# Nanobody mutants against a nuclease

The target, a nuclease: MVKVAGIDLAGKEKNPTGICILGDKIELFTLYKNDDIIECISDASPQLVAIDAPLMEGEIRVRDVDMELKKYGAMPPTMKSMRELCLRGIDIVKKIPFPVIEVFPTASAKIMGFYEKDYKKMANLLGIKPKNEHEMDAYIAALTGRLYLKGKAIEIGKKEKVVIPLKSARIY

The starting binder, a nanobody numbered sequentially rather than by an antibody scheme: EVQLVESGGGLVQAGGSLRLSCAASGSISSIKAMGWYRQAPGKQRVVVASIIDDGSTIYSNSVKGRFTISRDNAKNTVYLQMNSLKPEDTAVYYCWLWRFVSGNYWGQGTQVTVSS

Folding the sequences together gives this model.
Amino acid sequence: MVKVAGIDLAGKEKNPTGICILGDKIELFTLYKNDDIIECISDASPQLVAIDAPLMEGEIRVRDVDMELKKYGAMPPTMKSMRELCLRGIDIVKKIPFPVIEVFPTASAKIMGFYEKDYKKMANLLGIKPKNEHEMDAYIAALTGRLYLKGKAIEIGKKEKVVIPLKSARIY
Amino acid sequence: EVQLVESGGGLVQAGGSLRLSCAASGSISSIKAMGWYRQAPGKQRVVVASIIDDGSTIYSNSVKGRFTISRDNAKNTVYLQMNSLKPEDTAVYYCWLWRFVSGNYWGQGTQVTVSS
């Protein structure tokens, strides 16, 4: 089975980051330091990394794709907390020697039809045991990456691309 | 928009060497990473070696000490020197590159066959 890594990145190392290694089995981690995150991904050697963080070159700005994600609850990258997340995400992905896509787990869950505000309800429905919402979102990121590799997800946006599931990938 | 052309594959006896090349052309600004993946028959595609724009490299454990990745920025070409080849190195080798933010690109693959 193809191995995919999902990352629900926190803006600061003090806050928990969710990691999912999705292959023949599902592995969930809560990590903090950039070096630990990069090491975890490198040790897994995934075919694809799906990250929940806005990625862009140059000045932090509102991207064309951010307007499309707004209907799913995305916050603009120019908000202070999102700016920190963006800068951190760029630093991490520049050190990851694997293919990378940007994802938005909330949009993925809504499109696939299992979104719940309470992550524990989603976890029960999907049959997984995340320790926290960040591991839940990392799993959804990894699922989105798996769909992408199977041709069941699409890139949206012009310059910067975000991957979302096709409606045909709806399971609920 | 980005084309990757691999060369250098072929048939070689165990213990021998091959050098793979992959030239990138087209819309090749902002290349962040280049590398080599391989897929043996009935197996998943896995990383062999990668090199990022600061020159840092990684190797899978199965090839450390035997394979060397290098990059010629002037030619937008990545190389994989494969020494001490073993039958288990038999696979299709795919060149890969990542243009930061805009996409991941894959070559068509080149067959490497290592006979006993």

All structures and binding effects described here were computed, and none is an experimental finding.

## Positions in CDR2 and CDR3

The first mutant, with glutamate in place of Ser50 and isoleucine in place of Phe100, was predicted to bind less strongly than the starting binder. Neither protein could be placed reliably on the target, so contacts offered no explanation. The starting binder remained the current lead.

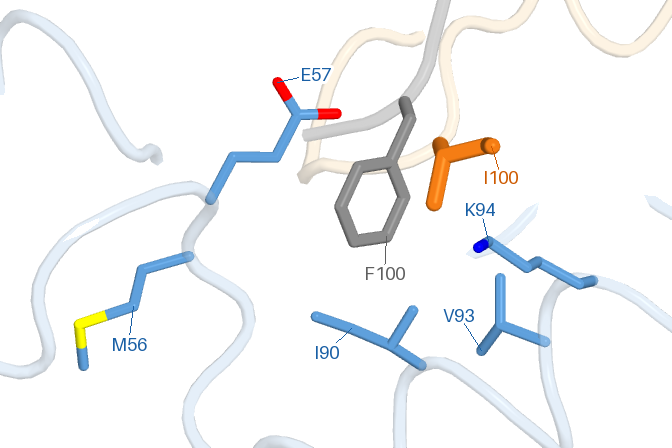
Isoleucine in place of binder Phe100, with the old side chain in gray, the new in orange, and target Met56, Glu57, Ile90, Val93 and Lys94 in blue. These views use one predicted model apiece and draw its polar contacts as dashes; the text follows the consensus of the predictions, so the two can differ.

With valine in place of Trp96 and arginine in place of Trp98, the binder appeared in the model to bind more tightly. A defined binding mode emerged, in which Arg98 hydrogen-bonded to the backbone of target Val93, Ile96 and Phe98 and lay against target Pro99 and Val100. Val96 only grazed target Pro99. Arginine can donate hydrogen bonds to several carbonyls at once, which plausibly helped, although the mutations were not tested separately. Both were carried forward.

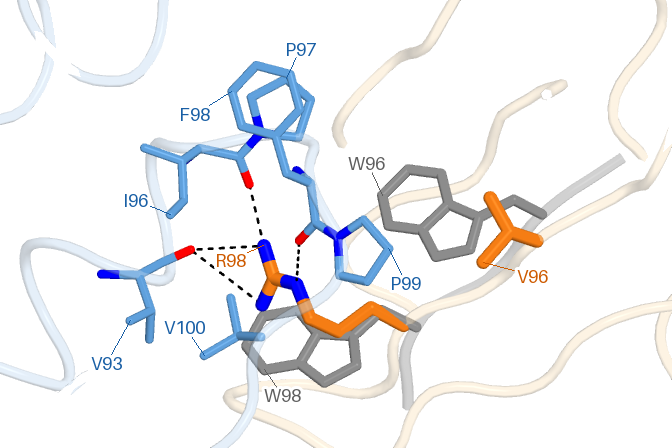
Arginine in place of binder Trp98 and valine in place of Trp96, with target Val93 and Ile96 through Val100.

The mutant carrying arginine in place of Ile58 underperformed the current lead in predicted binding. Ile58 had rested on target Pro97 and Phe98, whereas arginine met target Ser42 and formed a salt bridge with target Asp43. Binder Gln44 and Ser50 also lost hydrogen bonds to the target backbone. The salt bridge apparently did not repay these losses, and Ile58 stayed.

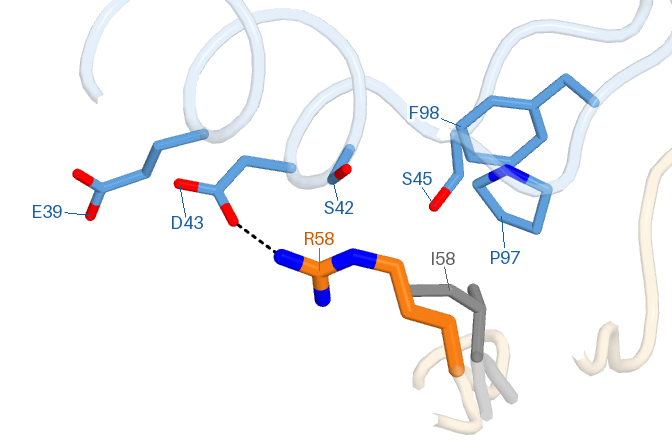
Arginine in place of binder Ile58, with target Glu39, Ser42, Asp43, Ser45, Pro97 and Phe98.

Asparagine in place of Ser50 lowered the predicted affinity. Serine had sat against target Pro97 and hydrogen-bonded to its backbone, but the mutant had no dependable binding mode. So close an approach may leave room only for a small side chain, and serine was retained.

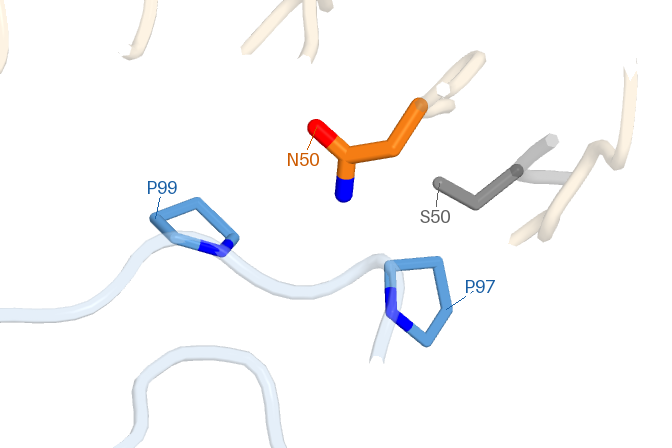
Asparagine in place of binder Ser50, with target Pro97 and Pro99.

According to the model, proline in place of Val101 likely enhanced binding. Valine had touched target Leu55, Met56, Ile90 and Val93, while proline kept only Leu55 and Met56, so contacts did not explain the gain. Proline restricts backbone rotation and may have held CDR3 in a favorable shape. This mutant became the current lead.

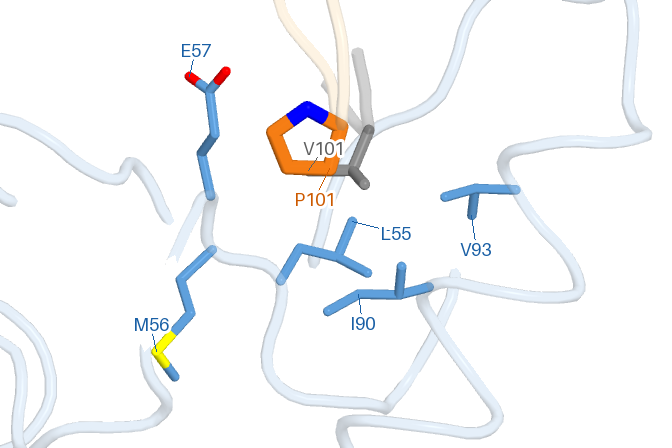
Proline in place of binder Val101, with target Leu55, Met56, Glu57, Ile90 and Val93.

A mutant with tyrosine in place of Pro101 and isoleucine in place of Ser102 was predicted to bind far less strongly. Pro101 had lain against target Leu55 and Met56, and Ser102 had brushed target Leu55 and Val100. The mutant could no longer be positioned with confidence. Added bulk or the loss of proline's rigidity could have been responsible, and neither mutation was kept.

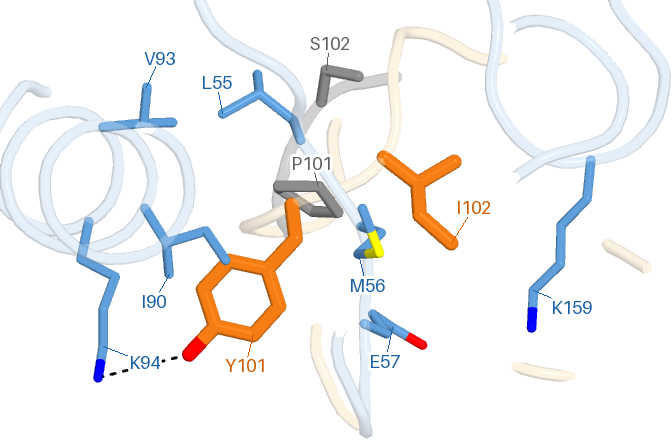
Tyrosine in place of binder Pro101 and isoleucine in place of Ser102, with target Leu55, Met56, Glu57, Ile90, Val93, Lys94 and Lys159.

## The CDR2 face

With leucine in place of Ile52 and phenylalanine in place of Ile58, the modelled binder held the target much more tightly. Each position kept its target partners: Lys95 and Pro97 for Leu52, and Pro97 and Phe98 for Phe58. Elsewhere, binder Val47 gained contact with target Phe98 and binder Phe100 with target Met56 and Val93, while binder Ala33 lost target Pro97. Aromatic rings stack well against proline and phenylalanine, so a closer fit was plausible, but the credit could not be divided. Both mutations entered the current lead.

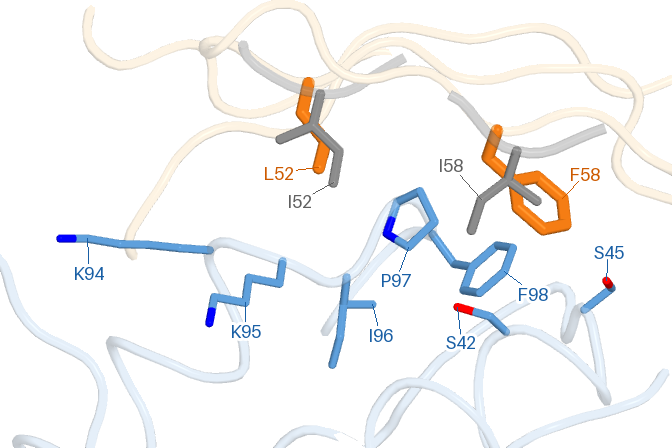
Leucine in place of binder Ile52 and phenylalanine in place of Ile58, with target Ser42, Ser45 and Lys94 through Phe98.

The mutant carrying asparagine in place of Phe58 fell far short of the current lead in predicted binding. The ring had covered target Pro97 and Phe98, and without it no reliable complex was found. Like arginine earlier, a polar side chain seemed poorly suited to this nonpolar patch. Phe58 was retained.

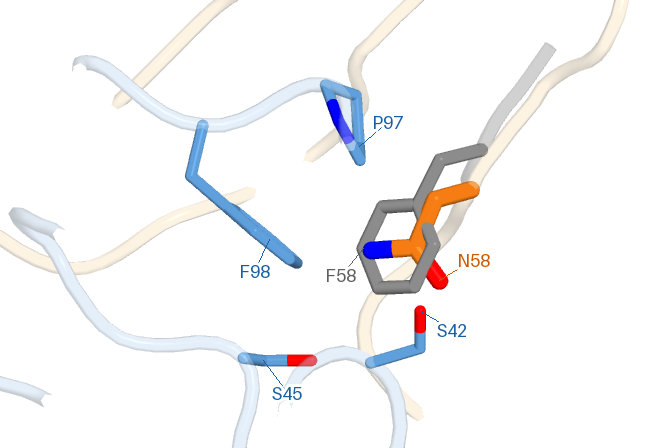
Asparagine in place of binder Phe58, with target Ser42, Ser45, Pro97 and Phe98.

## CDR1 and the CDR3 loop

Glycine in place of Ser30, leucine in place of Phe100 and threonine in place of Ser102 together lowered the predicted affinity. Glycine lacked the hydroxyl that had bonded to target Glu57. Phe100 had spanned target Met56, Glu57, Ile90 and Val93, but leucine reached only target Lys94. Thr102 exchanged serine's backbone hydrogen bond to target Lys161 for contact with target Ile101. Binder Tyr37 and Pro101 also lost contacts. No single cause could be assigned, and the current lead stood.

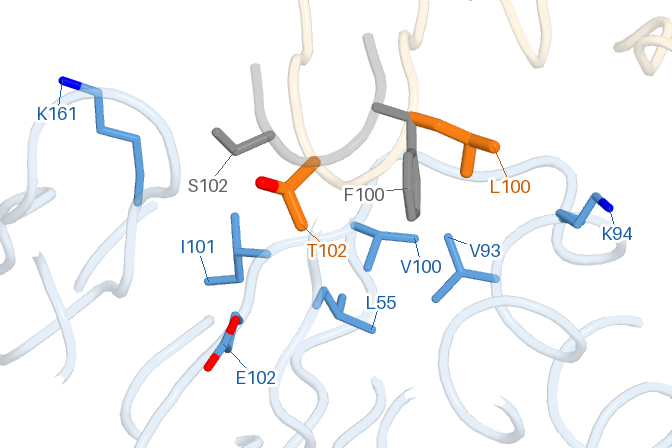
Leucine in place of binder Phe100 and threonine in place of Ser102, with target Leu55, Val93, Lys94, Val100, Ile101, Glu102 and Lys161.

Leucine in place of Phe100 and threonine in place of Ser102, this time with Ser30 intact, also likely diminished binding in the model. Leu100 touched target Val93 and Lys94 but missed Met56, Glu57 and Ile90. Thr102 lost the hydrogen bond and merely skimmed target Lys159 and Lys161, although binder Val47 gained contact with target Ser45. The pair was thus unfavorable even without the glycine, and it was set aside.

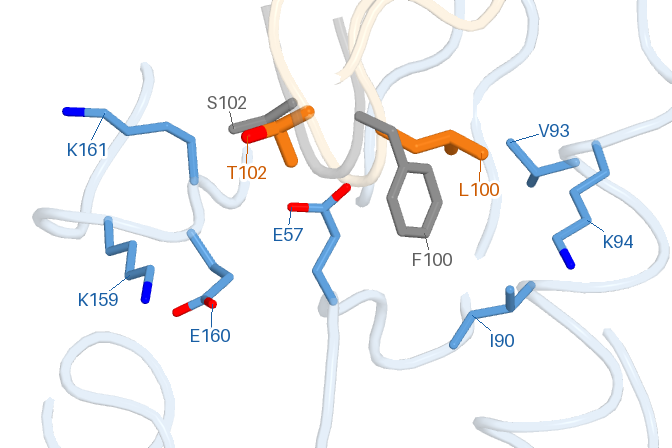
Leucine in place of binder Phe100 and threonine in place of Ser102, with target Glu57, Ile90, Val93, Lys94, Lys159, Glu160 and Lys161.

A mutant with asparagine in place of Lys32, tryptophan in place of Val96 and threonine in place of Ser102 was predicted to bind more strongly. Lys32 had hardly reached target Lys94, whereas asparagine hydrogen-bonded to its backbone and removed a like charge from its vicinity. The restored Trp96 spread over target Pro97, Phe98 and Pro99, and Thr102 left target Lys161 for Val100 and Ile101. Binder Tyr37, Arg98 and Phe100 each gave up some contact. All three mutations were carried forward, with their separate contributions unknown. Threonine's presence here suggested that Leu100 had been the likelier liability in the preceding mutants.

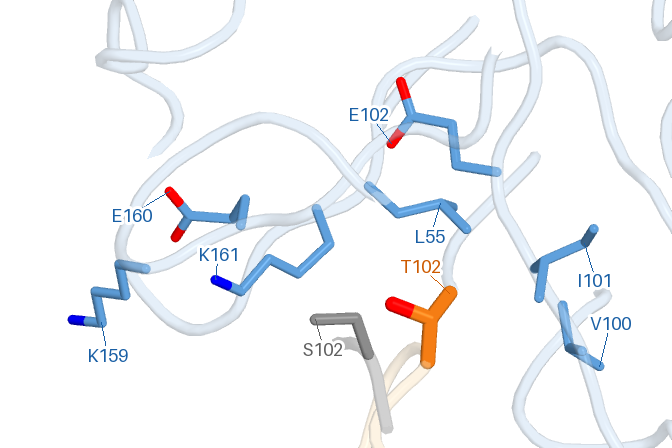
Threonine in place of binder Ser102, with target Leu55, Val100, Ile101, Glu102, Lys159, Glu160 and Lys161.

## Along the target segment from Ile90 to Val100

With phenylalanine in place of Leu52 and aspartate in place of Asn104, the binder appeared in the model to bind far less tightly. Phe52 added target Lys94 and Ile96 to leucine's partners, Lys95 and Pro97. Asp104 preserved asparagine's contact with target Pro99 and its hydrogen bond to the backbone of target Val100. Contacts therefore did not account for the decline. Crowding by the ring or partial burial of the new charge was possible, and neither mutation was kept.

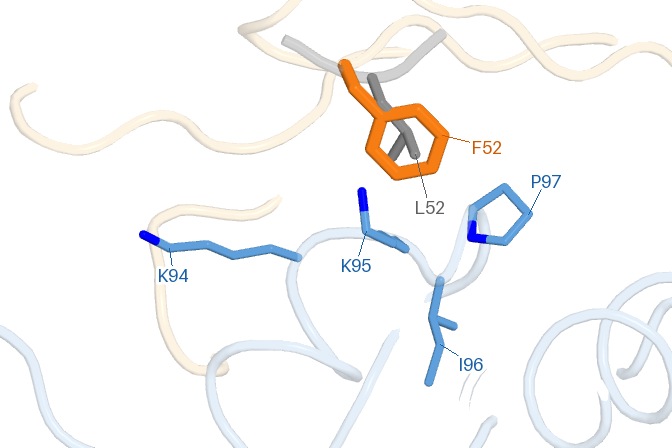
Phenylalanine in place of binder Leu52, with target Lys94, Lys95, Ile96 and Pro97.

The mutant carrying aspartate in place of Asn32 and leucine in place of Trp96 underperformed the current lead in computed binding. Aspartate, which lacks the amide donor, lost the hydrogen bond to the backbone of target Lys94. Leucine kept target Pro99 but no longer reached Pro97 or Phe98. Either loss could have mattered, and the current lead was unchanged.

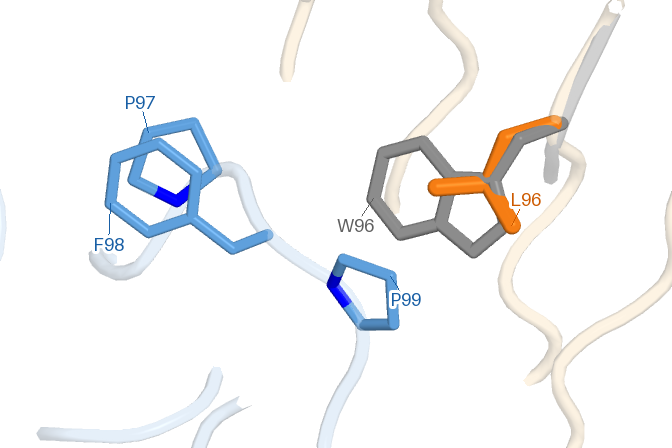
Leucine in place of binder Trp96, with target Pro97, Phe98 and Pro99.

Arginine in place of Pro101 reduced the predicted affinity. Proline had touched target Leu55, while arginine formed a salt bridge with target Glu57, hydrogen-bonded to the backbone of target Met56 and contacted target Ile90 and Val93. However, binder Phe100 lost those same Ile90 and Val93 contacts, and binder Asn32 lost its hydrogen bond. Arginine seemed to gain at its neighbors' expense, and proline stayed.

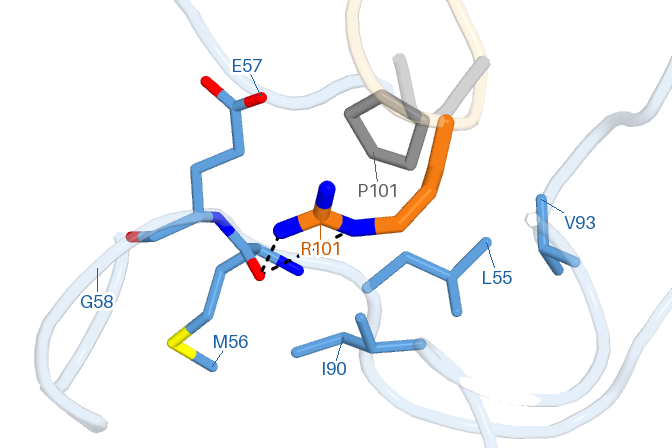
Arginine in place of binder Pro101, with target Leu55, Met56, Glu57, Gly58, Ile90 and Val93.

By the model's account, glycine in place of Ser30, methionine in place of Phe100 and aspartate in place of Asn104 likely weakened binding. Methionine preserved phenylalanine's contacts with target Ile90, Val93 and Lys94, but Gly30 lost the hydrogen bond to target Glu57, and Asp104 lost that to the backbone of target Val100. Binder Arg98 shifted its packing from target Val100 to Val93. The missing hydrogen bonds offered a plausible explanation, and the mutant was not retained.

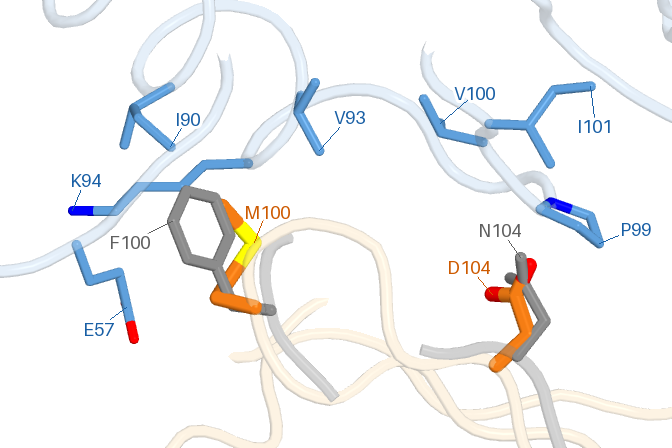
Methionine in place of binder Phe100 and aspartate in place of Asn104, with target Glu57, Ile90, Val93, Lys94, Pro99, Val100 and Ile101.

A mutant with tyrosine in place of both Asn32 and Trp96 was predicted to bind less strongly. Tyr32 kept the backbone hydrogen bond to target Lys94 and also leaned against that residue. Tyr96 gained a hydrogen bond to the backbone of target Phe98 but lost target Pro97. Binder Pro101 picked up target Met56, while binder Phe100 lost target Val93. These mixed changes did not clearly explain the result, and the current lead stood.

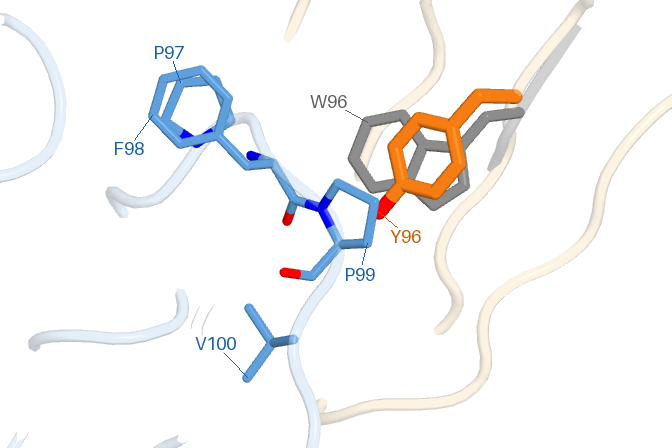
Tyrosine in place of binder Trp96, with target Pro97, Phe98, Pro99 and Val100.

## Side chains facing target Phe98

With tyrosine in place of Phe58, the modelled binder held the target about as tightly as before. The ring still met target Ser42, Pro97 and Phe98, and its hydroxyl added a hydrogen bond to target Ser45. That bond may only have replaced one to water, suggesting that the ring mattered most. Phe58 remained in the current lead.

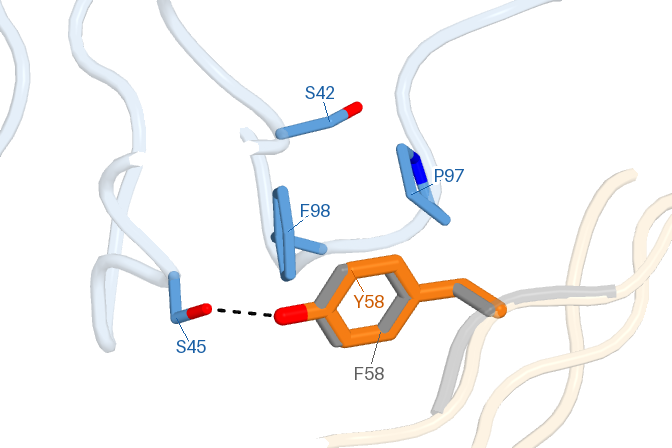
Tyrosine in place of binder Phe58, with target Ser42, Ser45, Pro97 and Phe98.

The mutant carrying tyrosine in place of Arg98 and leucine in place of Phe100 trailed the current lead in predicted binding. Tyr98 touched target Val93 and Val100 but made none of arginine's backbone hydrogen bonds. Leu100 met target Glu57 and Lys94 while losing Ile90 and Val93. Binder Asn32 and Pro101 gained some packing, and binder Thr102 lost target Val100. Both mutations removed plausible anchors, so neither could be blamed alone, and neither was kept.

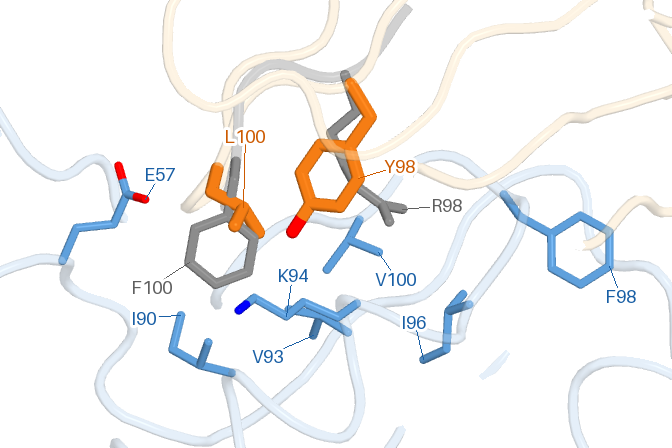
Leucine in place of binder Phe100 and tyrosine in place of Arg98, with target Glu57, Ile90, Val93, Lys94, Ile96, Phe98 and Val100.

## What the target favors

The best design differed from the start by Asn32, Leu52, Phe58, Arg98, Pro101 and Thr102. It was predicted to bind far more strongly, through a confidently modelled interface.

Its sequence: EVQLVESGGGLVQAGGSLRLSCAASGSISSINAMGWYRQAPGKQRVVVASILDDGSTFYSNSVKGRFTISRDNAKNTVYLQMNSLKPEDTAVYYCWLRRFPTGNYWGQGTQVTVSS

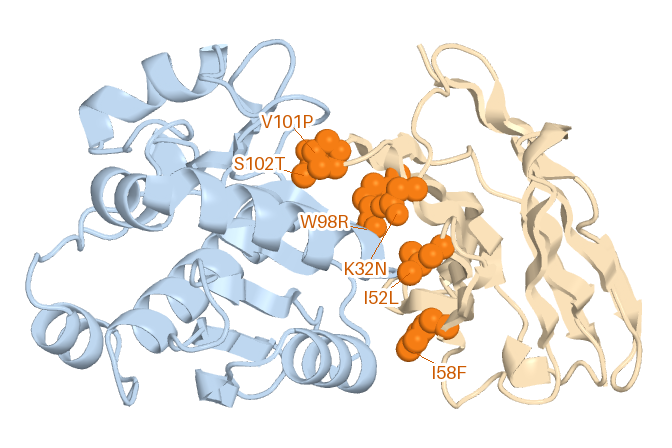
The final complex, with the target in pale blue, the binder in pale orange and side chains that differ from the start as orange spheres.

The predictions favored nonpolar cover for target Pro97, Phe98 and Pro99. On the binder, this meant phenylalanine or tyrosine at 58, tryptophan at 96 and leucine at 52, supported by framework Tyr37, Val47 and Trp106. They also favored hydrogen bonds to the exposed target backbone, from binder Arg98, a small Ser50, and the neutral amides of Asn32 and Asn104. At the other side of the site, binder Phe100 covered target Ile90, Val93 and Lys94, a rigid Pro101 met target Leu55, Thr102 lay against target Val100 and Ile101, and Ser30 bonded to target Glu57.

The clearest things to avoid, according to single mutations, were arginine or asparagine at binder position 58, asparagine at 50 and arginine at 101. Leucine at 100, glycine at 30, phenylalanine at 52 and aspartate at 32 or 104 were disfavored only in combinations, so the case against them was less certain. Overall, the predictions favored preserving nonpolar packing and backbone hydrogen bonds over adding salt bridges that disturbed them.